# Side-chain substitutions in a minibinder against a Cyanovirin-N domain-containing protein

The target was the Cyanovirin-N domain-containing protein of Botryobasidium botryosum FD-172 SS1.

Target sequence: MSFVDSSRDVHLDLDSVVLRAACQNEDGEWNESAFYLNHVLGNINGEFQWGEEDFSSSASDVRLEGDVLYATLQRVDGSLHHDAQICLGDRIRNINGGLVYVRCY

Starting binder sequence: DEQIEDLIKILQNSYNYYLSLVRYAIRALKKGDSEKFEKAKEYIKTILQYISHIIKVIRELINQ

Here is the predicted structure of the unmutated complex.
């Protein structure tokens, strides 16, 4: 189950590349939560890679649609992978009102 | 010169990309994943060649 199904106002703060949402906790309350995507997501030769970091320094056109992150990712030779995508719901969960990264799903 | 400033920005971003690839290589080495480590070394070689190319272009523009 994606964090989107238990969260509201899911969006991306483009200046800091922070995923923000109001996530529902176990008591049914809505907690404001933030997650720094650059701490867990990298760009390796034009492909998103979990467990790496700082993808945004080699990316442009970054946008979020639902739980799918889109970007143009630079390859190591300078060419571009347009509309690269990764489903954040695969590794980002809402656990008791907080957005957390899980290494294995 | 705006063209040179744009190239400097690309150079800065490419240096950060190089650092991320080095960290990727180190993680592969720690896991004993030799295939990933060898691939990471090729990526690092390629980005350094790209950085060198950008520096050459900047130098040529200064010399116009």
């Amino acid at each position: 189950m994606s964090f989107v199904d238990s969260s509201r106002d899911v969006h991306l703060d483009l200046d800091s590349v922070v995923l923000r949402a109001a996530c529902q906790n176990e008591d049914g309350e809505w907690n404001e939560s933030a997650f720094y995507l650059n701490h867990v997501l990298g760009n390796i030769n034009g492909e998103f890679q979990w467990g790496e970091e700082d993808f945004s320094s080699s990316a442009s056109d970054v946008r979020l649609e639902g739980d799918v992150l889109y970007a143009t990712l630079q390859r190591v030779d300078g060419s571009l992978h347009h509309d690269a995508q990764i489903c954040l719901g695969d590794r980002i969960r809402n656990i008791n009102g907080g957005l957390v990264y899980v290494r294995c799903y | 010169d705006e063209q040179i400033e744009d190239l400097i920005k690309i150079l800065q971003n490419s240096y950060n990309y190089y650092l991320s690839l080095v960290r990727y290589a180190i993680r592969a080495l720690k896991k004993g994943d030799s295939e990933k480590f060898e691939k990471a070394k090729e990526y690092i070689k390629t980005i350094l060649q790209y950085i060198s190319h950008i520096i050459k272009v900047i130098r040529e523009l200064i010399n116009q």

All structures and changes in binding were predicted, not measured.

## Step 1: I47N

The predicted interaction of the I47N variant lost strength against the starting sequence. In binder helix 2, I47 had rested against target V76. Asparagine kept that contact and hydrogen-bonded to the valine's backbone, but elsewhere binder R23 lost its salt bridge to target E53, and binder Y17 its hydrogen bond to target N43. These losses may have outweighed the gains, and I47 was retained.

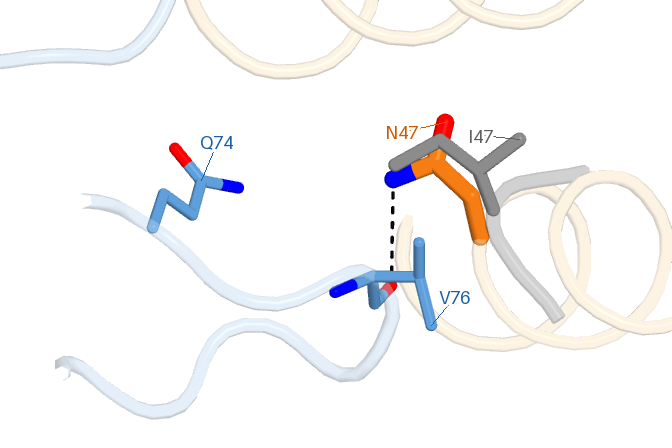
I47N beside target Q74 and V76, with the old side chain gray, the new one orange and target residues blue. These views use one predicted model apiece and draw its polar contacts as dashes; the discussion ignores those that don't recur across predictions.

## Step 2: Y50F

With Y50F, the complex was predicted to be about as stable as before. Either ring, projecting from helix 2, lay against target D77 and G78, suggesting that the hydroxyl added little. The starting design remained the parent sequence.

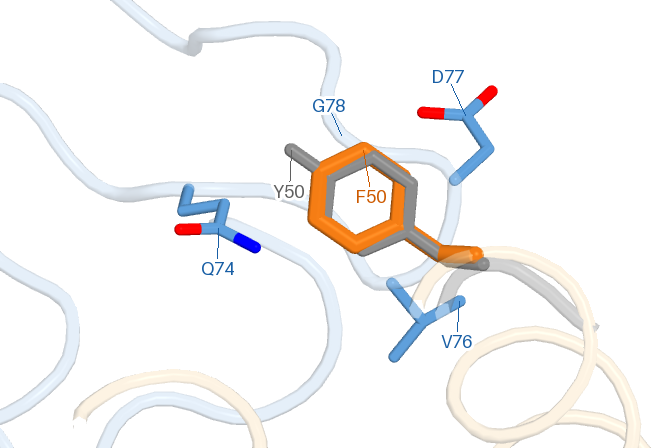
Y50F with target Q74, V76, D77 and G78.

## Step 3: T46W

T46W loosened the binder's modelled hold. Like threonine, tryptophan reached from helix 2 to target V76 and D77, but binder Y17, L21 and Y50 lost contact with target R75, V76 and D77, respectively. The bulky indole probably displaced its neighbours, and it was not kept.

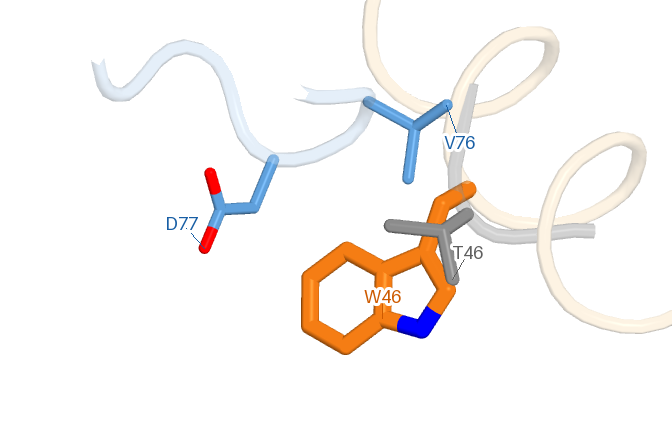
T46W beside target V76 and D77.

## Step 4: S20N

The binder bearing S20N outperformed the parent sequence in the predictions. In helix 1, S20 had only grazed target N43 and E53. The longer asparagine hydrogen-bonded to target D54, while binder N16 gained hydrogen bonds to target D54 and S57. This polar network plausibly explained the gain, and S20N was carried forward.

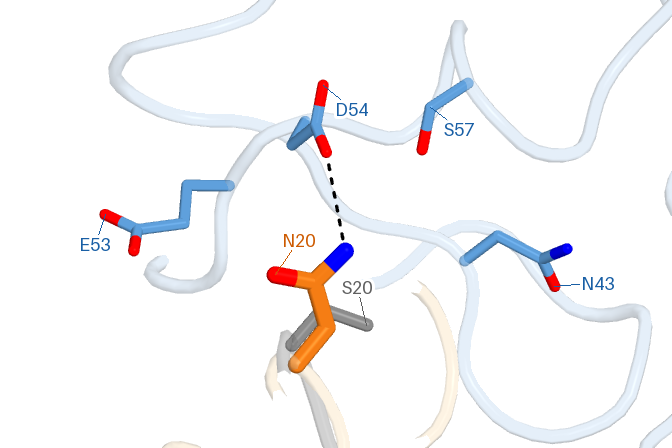
S20N among target N43, E53, D54 and S57.

## Step 5: I10T

Predicted binding was reduced after I10T. Neither side chain at this helix 1 position made a lasting target contact, yet binder N16 lost its bonds to target D54 and S57. The effect was presumably indirect, perhaps reflecting threonine's lower helix propensity. I10 stayed.

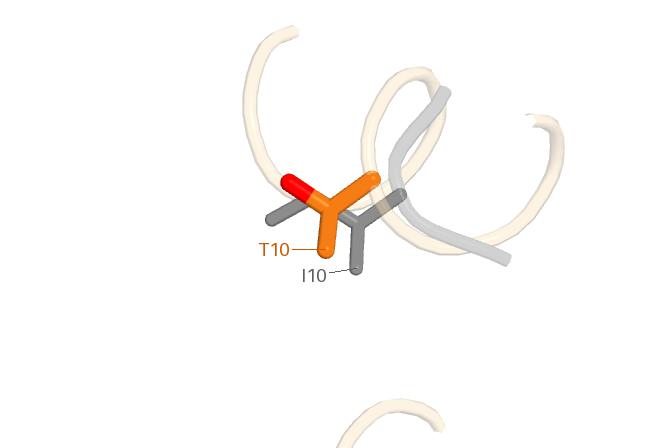
I10T, with no target residue near enough to be drawn.

## Step 6: N13M and I47N

The N13M/I47N mutant was expected to bind far less avidly than the parent sequence. N13 in helix 1 had skimmed target S57, and binder I47 had touched target V76. The variant could not be placed reliably, so no new contacts explained the loss. I47N had been unfavourable before, but its share here was unresolved. Neither substitution was kept.

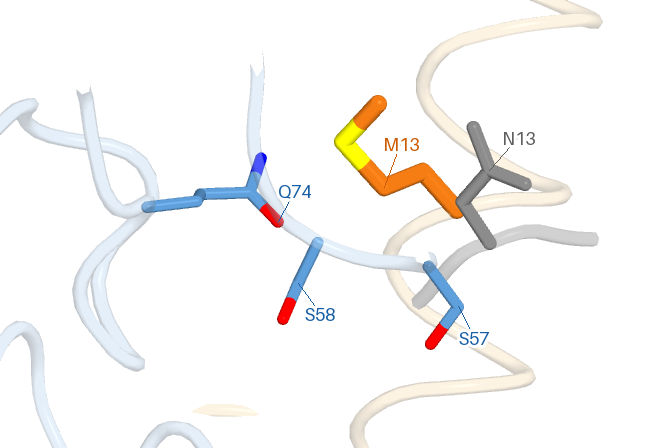
N13M near target S57, S58 and Q74.

## Step 7: Y17N and Y43V

With Y17N and Y43V, the computed interaction lost much of its strength. Y17 in helix 1 had nestled among target N43, S58 and Q74 to V76, bonding to the backbone of N45 and Q74. Y43 in helix 2 had covered target I44, N45 and V76. No dependable binding geometry emerged, possibly because too much packing surface was removed at once, and the pair was discarded.

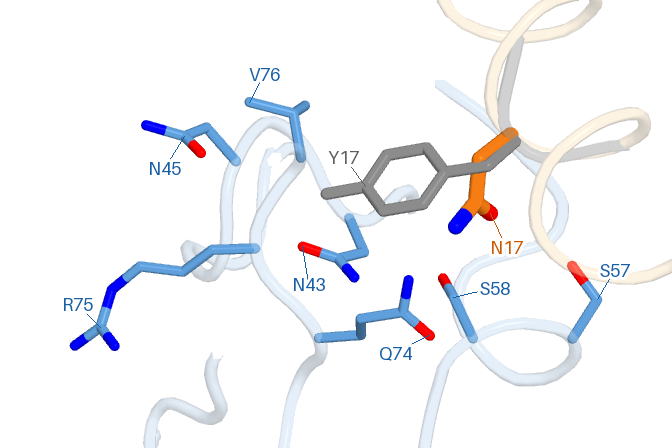
Y17N superimposed on the parent's pose, near target N43, N45, S58, Q74 and V76.

## Step 8: L21E

L21E made the modelled complex far less stable. The helix 1 leucine had met target I44 and V76, whereas the variant's position was uncertain. A carboxylate is costly to strip of water, and these nonpolar partners probably offered nothing in return. L21 was retained.

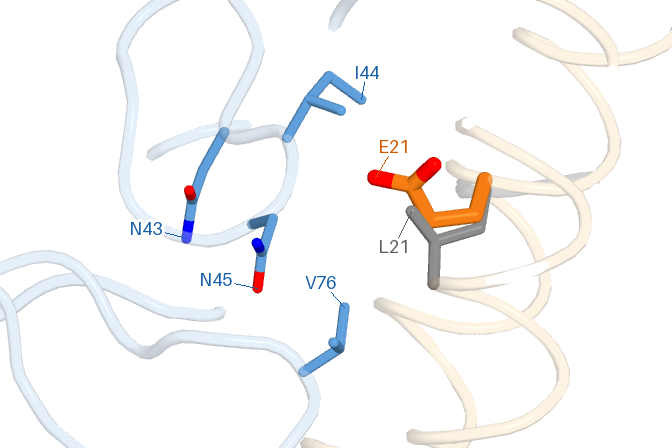
L21E overlaid on the parent's pose, with target N43, I44, N45 and V76.

## Step 9: Y50F

Y50F, now in the S20N background, left the predicted hold neither tighter nor looser. The ring again met target D77 and G78 with or without its hydroxyl, and the parent sequence stood.

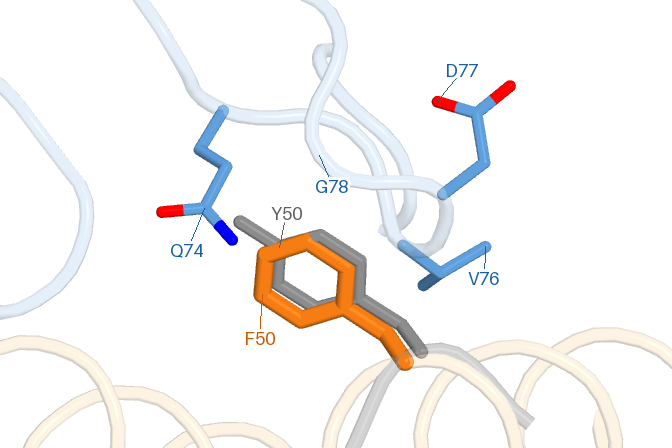
Y50F alongside target Q74, V76, D77 and G78.

## Step 10: Y50S

The binder bearing Y50S was computed to perform much like the parent sequence. Serine gave up the contacts with target D77 and G78, and binder I47 ceased to pack against target V76. The ring therefore appeared dispensable, although with nothing gained Y50 stayed.

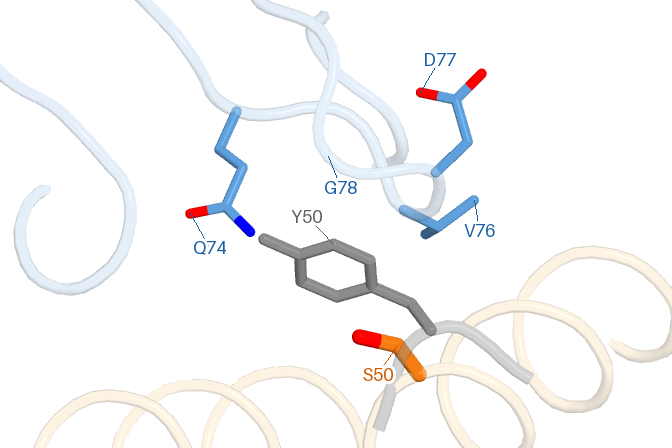
Y50S with target Q74, V76, D77 and G78.

## Step 11: N16R

Predicted binding improved after N16R. In helix 1, N16 had hydrogen-bonded to target D54 and S57; arginine formed a salt bridge with the former and lay against the latter. A positive charge probably suited the target's acidic run of E52, E53 and D54. N16R joined S20N in the parent sequence.

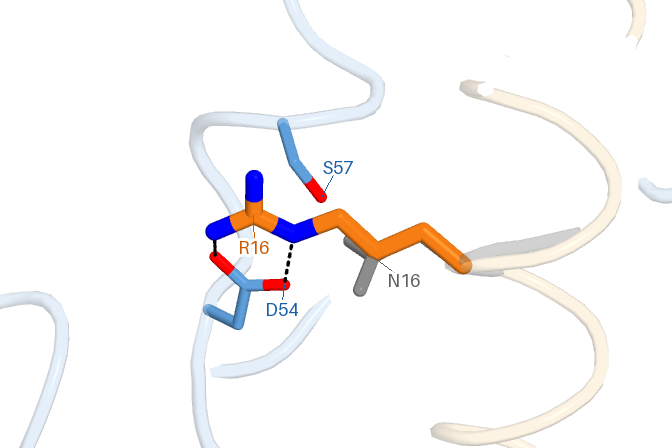
N16R beside target D54 and S57.

## Step 12: R16E and R27Y

The R16E/R27Y mutant was predicted to bind much less avidly than its parent. Both helix 1 arginines had formed salt bridges, R16 with target D54 and R27 with target E52 and E53. No trustworthy pose was found for the variant. Reversing one charge and removing another likely spoiled the electrostatic match, and both arginines were retained.

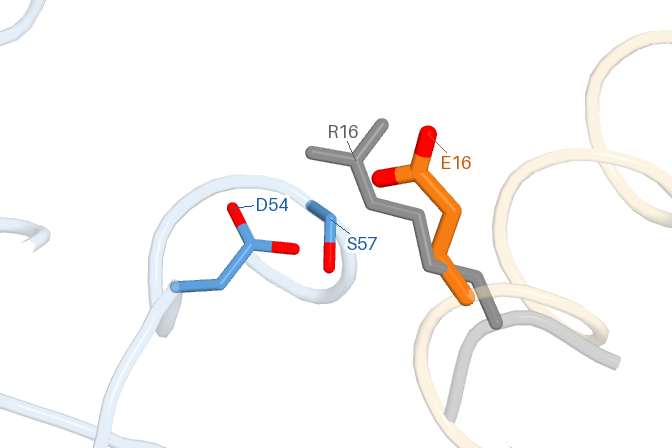
R16E near target D54 and S57.

## Step 13: Y17D and I47E

The modelled interaction of the Y17D/I47E variant weakened sharply. Both original side chains, one from each helix, had touched target V76, but their replacements could not be located with confidence. Lost packing and added negative charge near an acidic target may both have contributed. The pair was dropped.

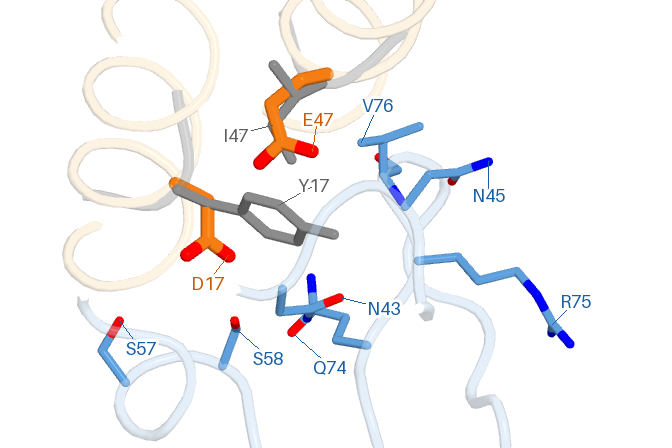
Y17D and I47E laid onto the parent's pose, with target residues including N43, S58, Q74 and V76.

## Step 14: I47S

With I47S, the complex was expected to be far less stable. Serine scarcely reached target V76, while binder Y17 lost its packing against target Q74, and binder L21 against target I44. Since asparagine had also disturbed helix 1 contacts, isoleucine may have braced the surrounding interface as well as touching the target. It remained in place.

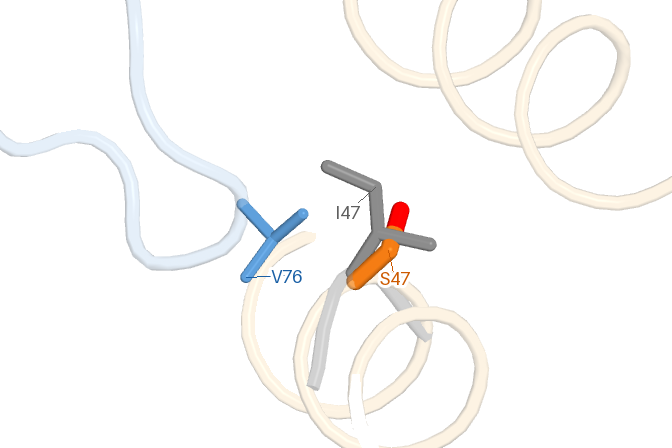
I47S beside target V76.

## Step 15: N13M and Y17I

Together, N13M and Y17I tightened the predicted hold. In helix 1, methionine settled against target S58, where asparagine had only brushed S57. Isoleucine kept contact with target S58 and Q74 but surrendered the tyrosine's hydrogen bonds and wider packing. Binder S14 gained a hydrogen bond to target Q74, and binder L21 eased away from target I44 and V76.

A better fit around target S58 and Q74 may have repaid those losses, though neither substitution could be credited alone. Both entered the parent sequence.

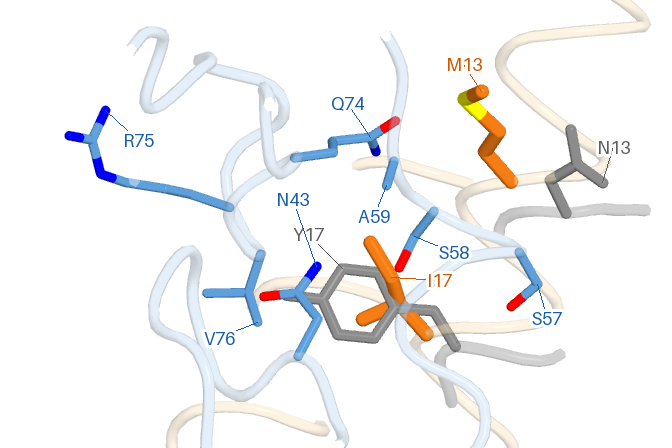
Y17I and N13M with target residues including N43, S57, S58, Q74 and V76.

## Step 16: R27Y

The binder bearing R27Y underperformed the parent sequence in the predictions. Arginine had paired with target E52 and E53, whereas tyrosine found no steady partner. The lost salt bridges were the likely cause, and R27 was kept.

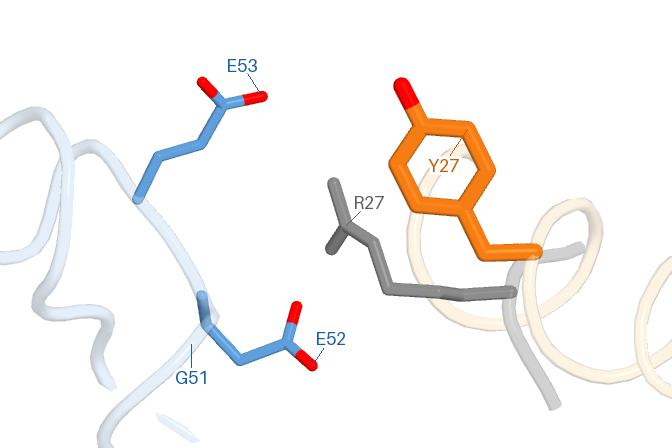
R27Y near target G51, E52 and E53.

## Step 17: I10W and L21V

Computed binding declined after I10W and L21V, both in helix 1. Tryptophan turned a marginal contact with target Q74 into packing against Q74 and L80. Leucine had lightly touched target I44 and V76, and valine grazed only V76. These contacts did not readily explain the decline, and neither substitution was adopted.

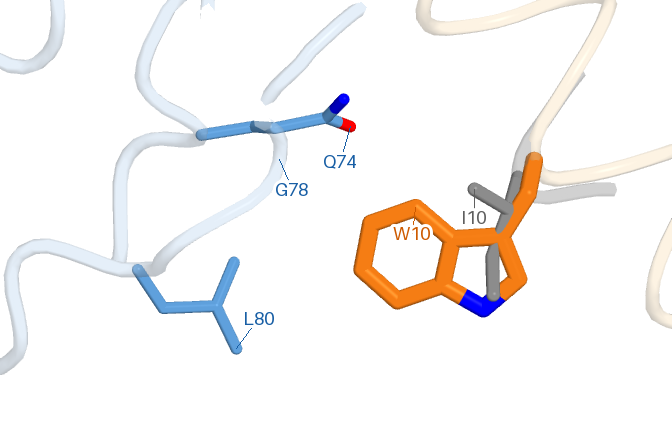
I10W with target Q74, G78 and L80.

## Step 18: I17V and Y50F

The I17V/Y50F mutant was expected to bind about as well as its parent. The shorter valine only skimmed target S58, Q74 and V76, but binder M13 gained contact with target Q74, perhaps compensating. Phenylalanine preserved the contacts with target D77 and G78. The parent sequence was unchanged.

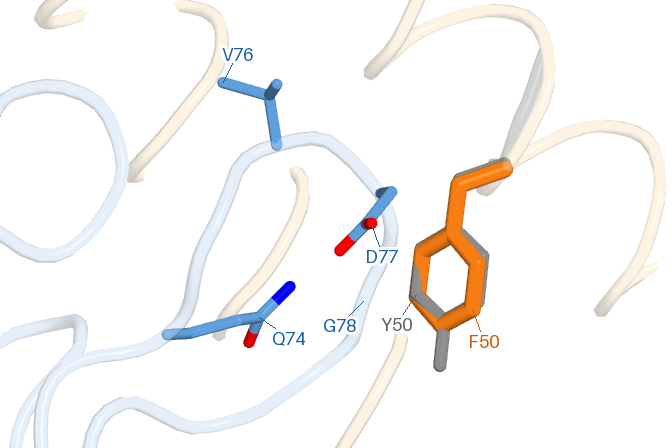
Y50F near target Q74, V76, D77 and G78.

## Step 19: M13L

The predicted interaction of the M13L variant was far weaker than the parent's. Methionine had lain against target S58, while leucine made only glancing contact with S57, S58 and Q74. The branched side chain probably lacked methionine's reach and flexibility, so M13 stayed.

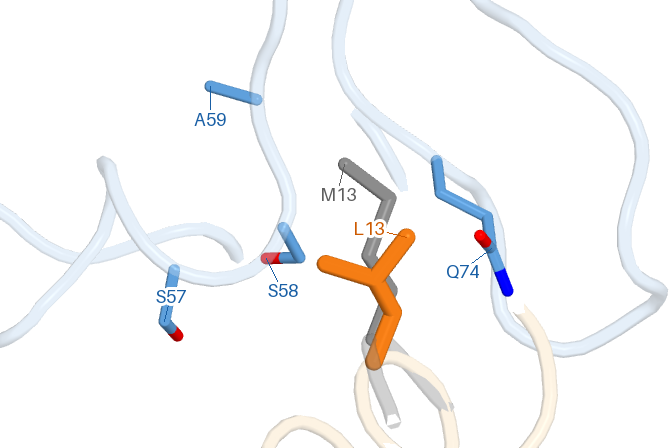
M13L among target S57, S58, A59 and Q74.

## The resulting binder

The best design came from step 15 and carried N13M, N16R, Y17I and S20N. Its predicted binding was far better than that of the starting sequence, and its interface was modelled with confidence.

Final sequence: DEQIEDLIKILQMSYRIYLNLVRYAIRALKKGDSEKFEKAKEYIKTILQYISHIIKVIRELINQ

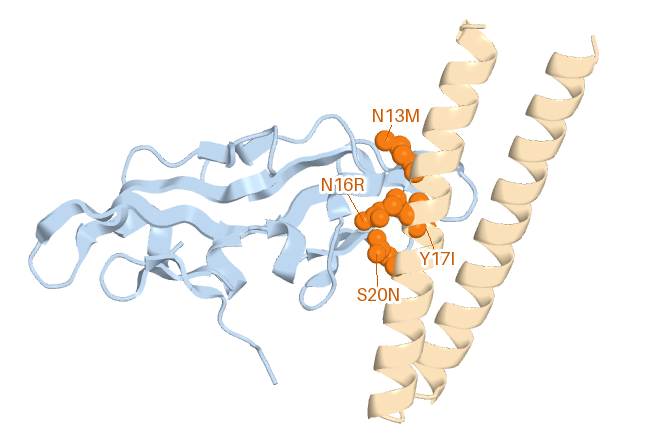
The whole final complex, with the target pale blue, the binder pale orange and the side chains that differ from the start as orange spheres.

## What this target wants from a binder

The predictions favoured positive charge opposite the target's E52 to D54 loop, supplied by binder R16, R23 and R27, with N20 adding a hydrogen bond to target D54. Near target S58 and Q74 they favoured a long, flexible methionine at binder position 13 together with isoleucine at 17, where valine also appeared tolerable. Binder S14 contributed a hydrogen bond there.

The target's nonpolar I44 and V76 were covered by binder Y24, Y43, T46 and I47, with L21 nearby, although Y24 was never varied and Y43 never alone. Binder position 50 was permissive, accepting phenylalanine or serine.

On the binder, the predictions disfavoured polar residues at 47, glutamate at 21, tryptophan at 46, threonine at 10, leucine at 13 and loss of the charge at 27. Asparagine or aspartate at 17 and glutamate at 16 also fared badly, but were seen only in paired substitutions.